Designing a minibinder against a DUF6908 domain-containing protein

The starting design was an 86-residue helical minibinder, modelled with its third helix lying across the strands of its target, a DUF6908 domain-containing protein. All structures and binding outcomes here were computed rather than measured.

Target sequence: MANIYSRIYKKLEGLGVMDVTESVHLKSQGFMDLVIERLQENHYSLTHYFEQNGDLCPDPDMTIKIVPEMKIAEALTYQDQFCYRVVYPDLEHVNIKAKKELNAFLDQWLSNLKEQGFTWYKVPR

Starting binder sequence: NVSEERAIREIEEFVEELEEQEDLSEDALDELYSNFIDRIKRRYGLSDKELRFLFKKVRVIRPEFRNSPAFQRLMFFLRRRSRRRR

Predicted complex (target, then binder):
């Protein structure tokens, strides 16, 4: 399966995202910290946190859904300081533009995270 | 976790109550959000990061909240409030 959703799944797997049971906080010199959270079964968030004067500044934050039996994953939401985007505004509708753009962003973001050294494979639990 | 479940229920109830109120000024909404955030953090011993984590869980658990203006404003307020603490 050579579609973007399979590619996203493989990149998440390579970063160890599915191994997170609650939360892990990753650091890589020169880059914003990355927090991976398991929100519910097959649902995770990826968040860059920037601390400013002791305050949390999440930018960006994405929620991701996994379908392990099909080995695919997709973006559900995106949030930064300026906007909030939702792929599925309700159970019956999809925002096609958001689906395309957010999954393309996620696909690229995961590649950047790997290149930047964010890998959850040696972090104590 | 009983504490987490109680906190999630309080968040759900707050959002539902706000969705039923249509005529609040921005200042009144900011005050309500600030008071709610302070109360829930104090009651459950939560940091801003932990509270944001619970908000994200609520959004996954209650799909109807994904597009809720009240809920989205609450999440945005938490981020803005952190900047104002300086």

Along helix 3, binder Lys49, Phe53, Lys56, Lys57 and Val60 faced a surface that included target His25, Glu37, Leu39 and Asp61. Binder Arg59, the following loop and Gln72 of helix 4 gathered around target Tyr84, while binder Arg79 and Ser82 reached target Pro58 and Asp55, respectively. Each variant was made from the best design so far, called the parent, and compared with it.

The mutation K57Q was best thought of as a large downgrade to predicted binding. Binder Lys57, in helix 3, had rested against target Leu39, and with glutamine there the binder could not be placed reliably. Lysine's long hydrocarbon stem may have covered the leucine while its charge suited an acidic surface, although that lone contact hardly explained so large a loss.

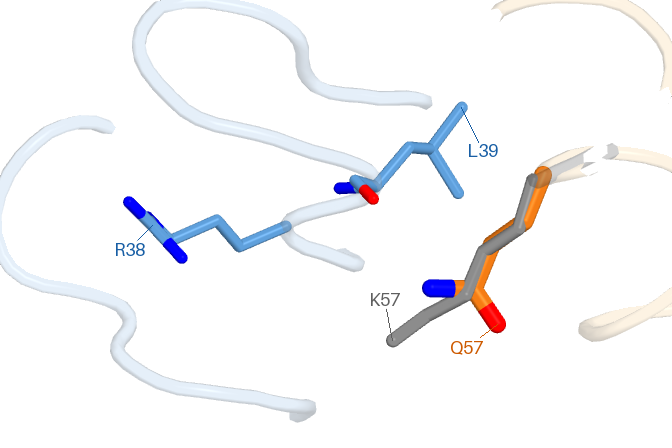
K57Q laid onto the parent's pose near target Arg38 and Leu39, with the old side chain gray, the new one orange and target residues blue. In every panel, a dashed line is a polar contact in that particular model; the text goes by what most predictions agree on, which may be fewer bonds.

Seemingly, the K49E variant's predicted affinity was lower than the parent's. Binder Lys49, early in helix 3, had hydrogen-bonded to target His25 and leaned on target Val35 and Tyr49. The variant had no dependable binding arrangement. Glutamate shortened the side chain and reversed its charge, which probably sat poorly on a face carrying target Glu37.

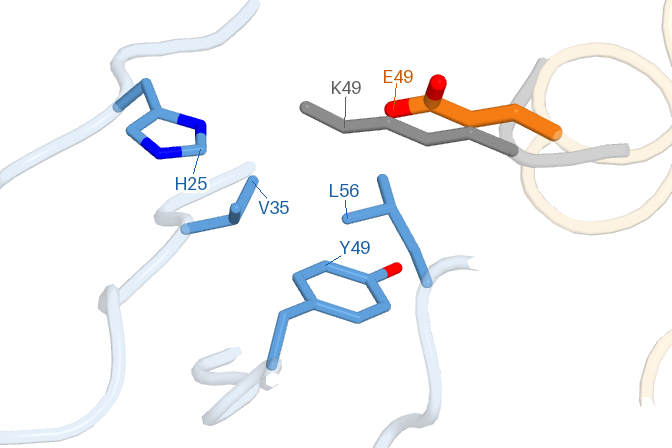
K49E with target His25, Val35, Tyr49 and Leu56.

Set against the parent, R52K came out worse in predicted binding. Binder Arg52, in helix 3, had only grazed target Tyr49, yet with lysine the binder's placement became uncertain. The positive charge was preserved, and so faint a contact did not explain the loss.

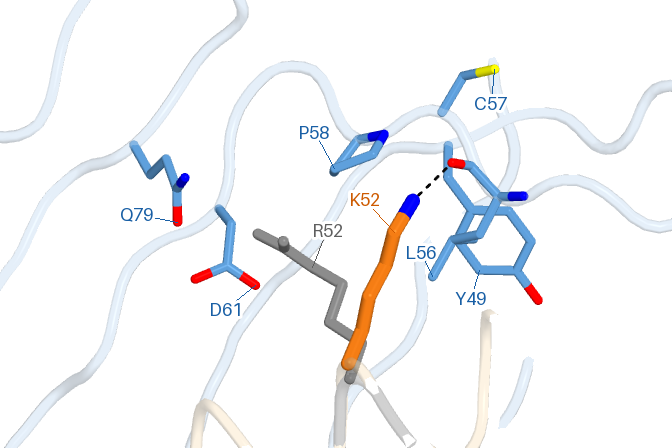
R52K with target Tyr49, Leu56, Cys57, Pro58, Asp61 and Gln79.

In terms of modelled binding, K56I was a long step backward from the parent. From helix 3, binder Lys56 had formed salt bridges with target Glu37 and Asp61, hydrogen-bonded to Ser45 and Thr47, and lain against Leu39 and Ser45. Isoleucine's side chain could offer neither charge nor hydrogen bonds to this polar cluster, a likely reason that no convincing complex emerged.

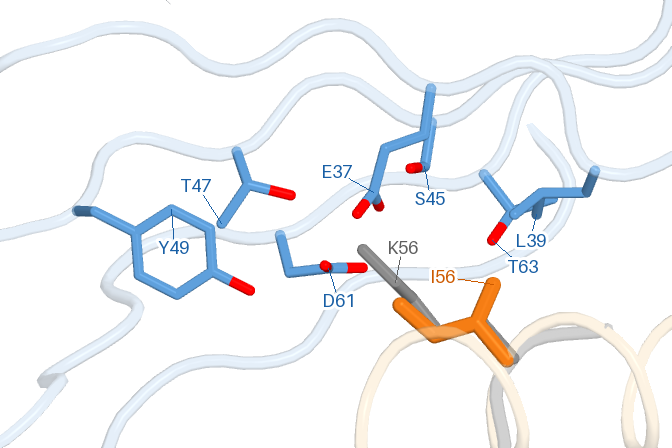
K56I laid onto the parent's pose among target Glu37, Leu39, Ser45, Thr47 and Asp61.

After F53Y, the binder showed approximate parity with the parent in predicted affinity. Binder Phe53, in helix 3, had covered target Glu22, Glu37 and Leu39. Tyrosine kept the latter two contacts and hydrogen-bonded to the backbone of target Arg38, while binder Arg79 gained a bond to the backbone of target Pro58. New hydrogen bonds often only replace those made with water, which may explain the tie. The mutation was not kept.

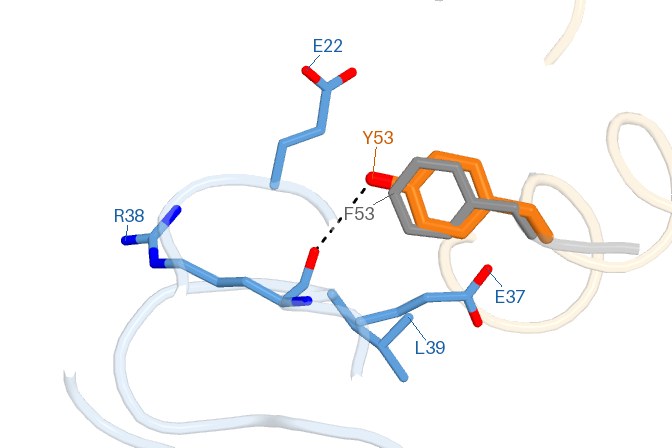
F53Y with target Glu22, Glu37, Arg38 and Leu39.

I61Q was expected to improve binding, and this variant became the parent. Binder Ile61, in helix 3, had brushed target Gln40, and glutamine made similarly light contact with Leu39 and Gln40. Farther away, binder Arg85 came to rest on target Asp55. A polar side chain may have suited the rim of the interface, but these small changes did not clearly account for the gain.

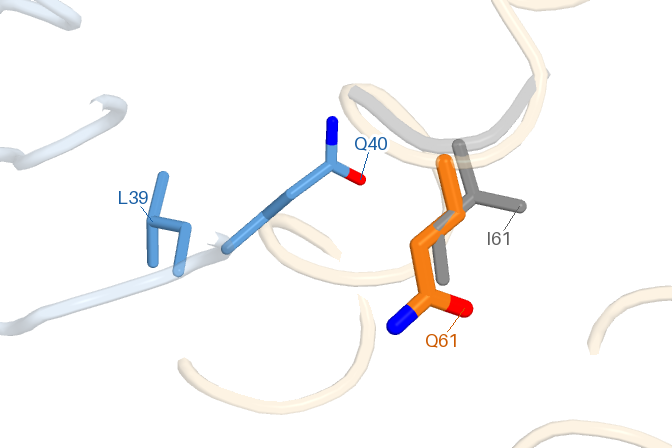
I61Q with target Leu39 and Gln40.

K49R could be thought of as an upgrade to predicted binding, and it was carried forward with I61Q. Binder Lys49 had hydrogen-bonded to target His25 and touched Val35, whereas arginine lay against target Tyr49. Binder Pro63 also met target Leu91, although binder Arg85 lost its packing and salt bridge with target Asp55. Arginine retained the positive charge that glutamate had reversed, and its flat guanidinium group plausibly suited the aromatic ring.

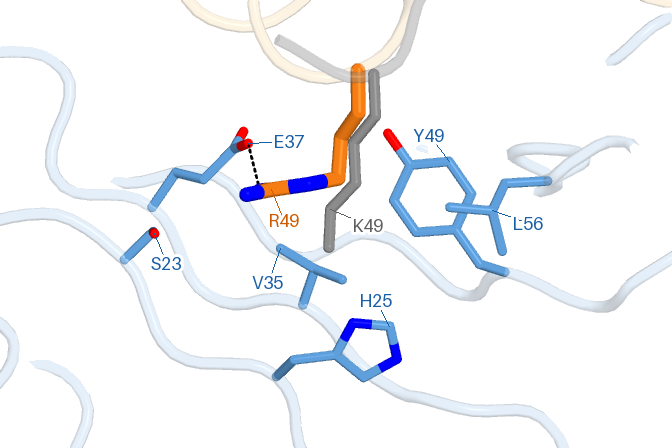
K49R with target Ser23, His25, Val35, Glu37, Tyr49 and Leu56.

The R52S variant's computed affinity seemed about the same as the parent's, so it was set aside. In this parent, binder Arg52 rested on target Pro58. Serine made no lasting contact, and binder Pro63 parted from target Leu91. Apparently the arginine had contributed little on balance.

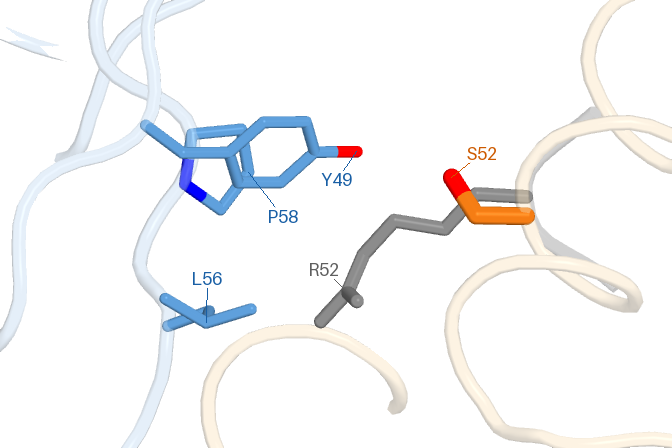
R52S with target Tyr49, Leu56 and Pro58.

For K56R versus the parent, the prediction was far worse binding. Binder Lys56 had joined target Glu37, Asp61, Ser45 and Thr47 in one polar network, and the arginine variant found no reliable placement. Since both isoleucine and arginine fared badly, the site probably required lysine's compact ammonium tip as well as its charge.

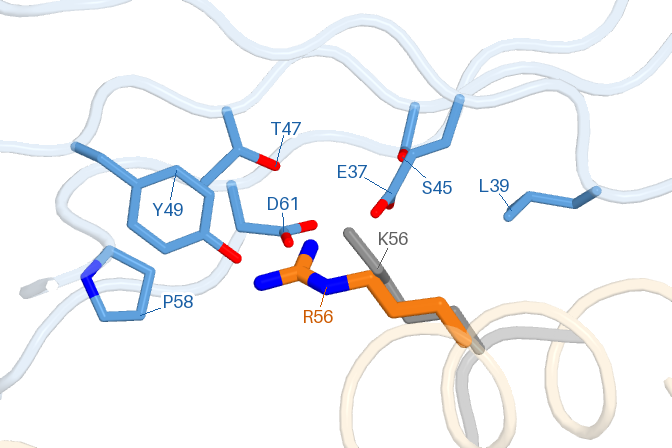
K56R laid onto the parent's pose among target Glu37, Ser45, Thr47, Tyr49 and Asp61.

In terms of predicted binding, N67Q was neither a clear gain nor a clear loss, and the parent stayed. Binder Asn67, in the loop after helix 3, had skimmed target Val86 and Pro89. The longer glutamine settled against Pro89, and binder Arg66 gained a hydrogen bond to the backbone of target Tyr88. These peripheral contacts appeared to matter little.

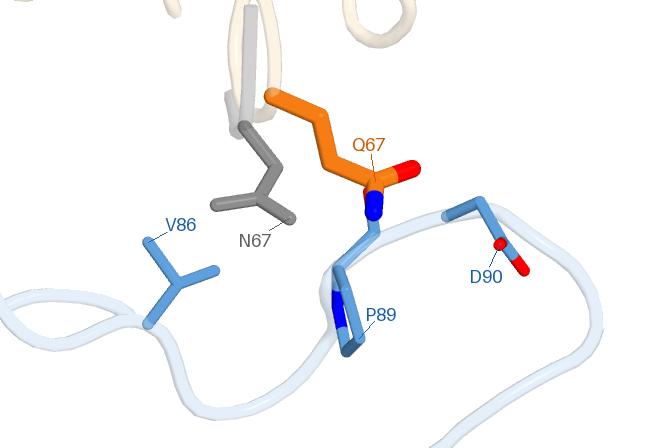
N67Q with target Val86, Pro89 and Asp90.

After F53L, the binder showed a loss in modelled affinity relative to the parent. Binder Phe53 had spanned target Glu22, Glu37 and Leu39, but leucine reached only Glu37. Given that tyrosine had been tolerated, the breadth of an aromatic ring seemed to count for more than hydrophobicity alone.

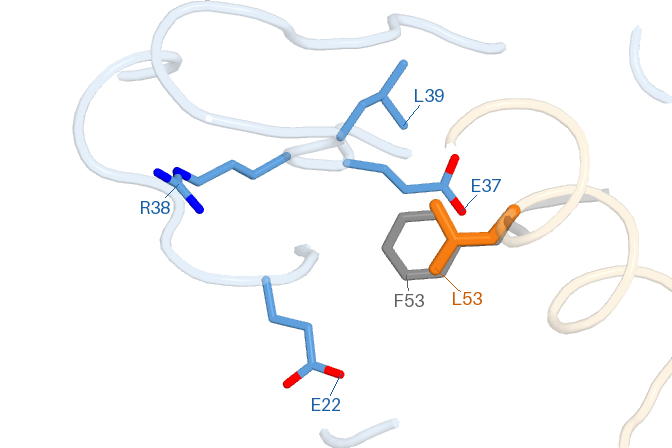
F53L with target Glu22, Glu37, Arg38 and Leu39.

R52Q was expected to weaken binding. Where binder Arg52 had pressed against target Pro58, glutamine scarcely reached it, and binder Arg49, one helical turn away, lost its contact with target Tyr49. Because serine had given up the proline contact without penalty, the disturbance to the neighbouring arginine was the more plausible cause.

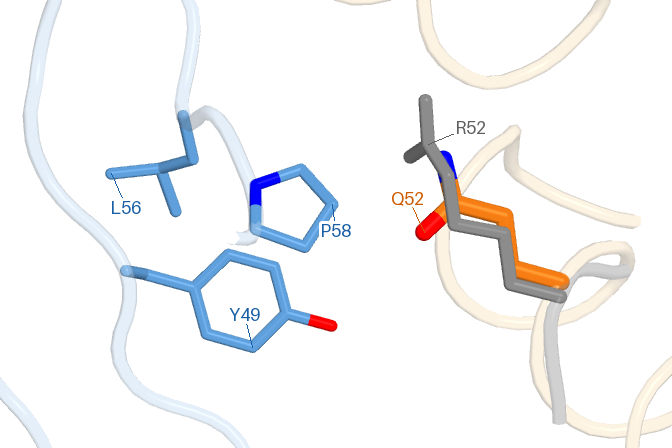
R52Q with target Tyr49, Leu56 and Pro58.

R59S was best read as a downgrade to predicted binding. Binder Arg59, late in helix 3, had lain against target Tyr84, which serine hardly reached. Binder Phe53 also lost target Glu22, and binder Arg66 lost its backbone hydrogen bond to Tyr84. A new bond from the backbone of binder Met75 to target Gln79 evidently did not compensate. The long arginine may have helped seat both the helix and the loop.

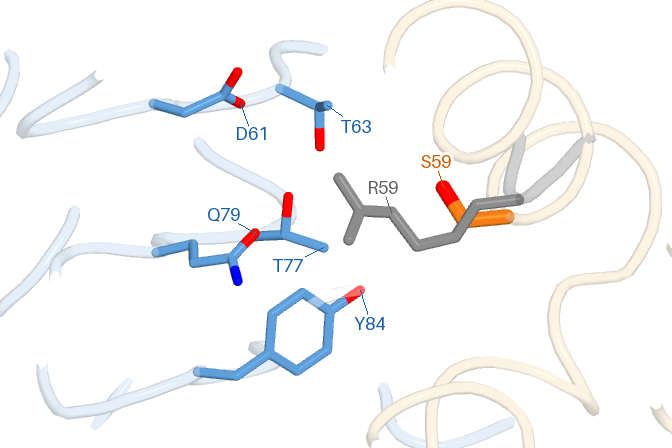
R59S with target Asp61, Thr63, Thr77, Gln79 and Tyr84.

Seemingly, the R86H variant's predicted affinity was much the same as the parent's, and it was not retained. Binder Arg86, the last residue of the chain, had touched target Asn53, whereas histidine held no steady contact. Binder Pro63 also left target Leu91. Chain ends are often mobile, so the terminal contact was probably worth little.

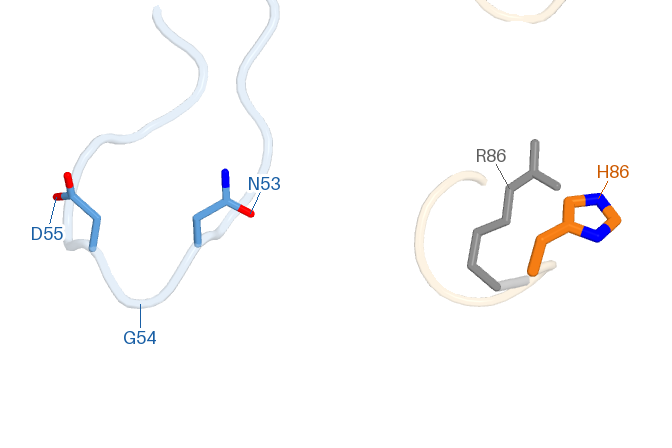
R86H with target Asn53, Gly54 and Asp55.

Set against the parent, R52Y came out far better in predicted binding, and it was carried forward. Binder Arg52 had rested on target Pro58 alone. Tyrosine nestled against target Tyr49, Leu56 and Pro58 and hydrogen-bonded to Asp61. Binder Lys56 gained a hydrogen bond to target Tyr49 and packing against Asp61, while binder Arg79 traded its packing on target Gln81 for a hydrogen bond between its backbone and that of target Leu56. The ring likely filled a hydrophobic patch that arginine, lysine, serine and glutamine had used poorly, with its hydroxyl extending the polar network around binder Lys56.

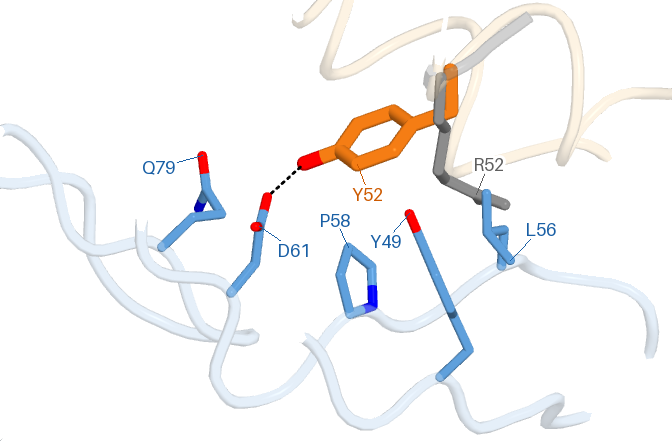
R52Y with target Tyr49, Leu56, Pro58, Asp61 and Gln79.

In terms of computed binding, F53V was a step backward from the new parent. Binder Phe53 had covered target Glu22, Ser23, Glu37 and Leu39, and valine kept only Glu37. Binder Arg81 also lost its contacts with target Gly54 and Asp55. Binder Tyr52 gained packing against target Asp61, and binder Glu4 no longer sat near the like charge of target Glu22, but these changes did not rescue the variant. Like leucine, valine was probably too small to span this surface.

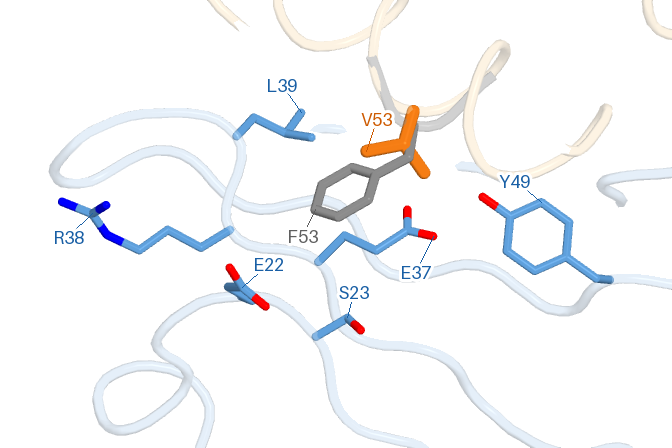
F53V with target Glu22, Ser23, Glu37, Arg38, Leu39 and Tyr49.

The best design overall carried K49R, R52Y and I61Q. It was predicted to bind far better than the starting design, and its interface was modelled with confidence.

Final binder sequence: NVSEERAIREIEEFVEELEEQEDLSEDALDELYSNFIDRIKRRYGLSDRELYFLFKKVRVQRPEFRNSPAFQRLMFFLRRRSRRRR

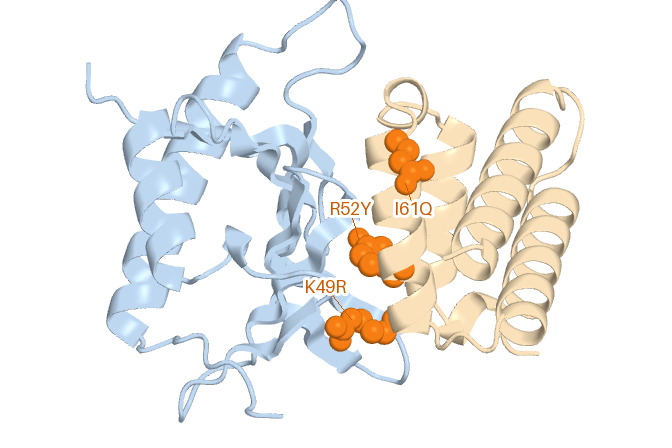
The final complex, with the target pale blue, the binder pale orange and the side chains changed by K49R, R52Y and I61Q as orange spheres.

Taken together, the predictions favored an interface carried by helix 3 and centred on binder positions 52 and 56. Position 56 called for lysine, bridging target Glu37 and Asp61 among nearby hydroxyl groups. Position 52 did best with tyrosine, which combined packing on target Tyr49, Leu56 and Pro58 with a hydrogen bond to Asp61. Binder position 53 needed an aromatic ring, either phenylalanine or tyrosine. Position 49 favored a positive side chain, especially arginine, which in the final complex hydrogen-bonded to target His25, formed a salt bridge with Glu37 and lay against Tyr49. The long side chains of binder Lys57 and Arg59 were worth keeping over target Leu39 and Tyr84, and glutamine was preferred to isoleucine at binder position 61.

The predictions argued against replacing binder Lys56, even with arginine, and against glutamate at 49, lysine or glutamine at 52, smaller aliphatic residues at 53, glutamine at 57 and serine at 59. The mutations tried at loop positions 67 and 86 made little difference. Along helix 3, preserving charge or hydrophobicity was not enough to preserve predicted binding, which appeared to depend on each side chain's shape and reach as well.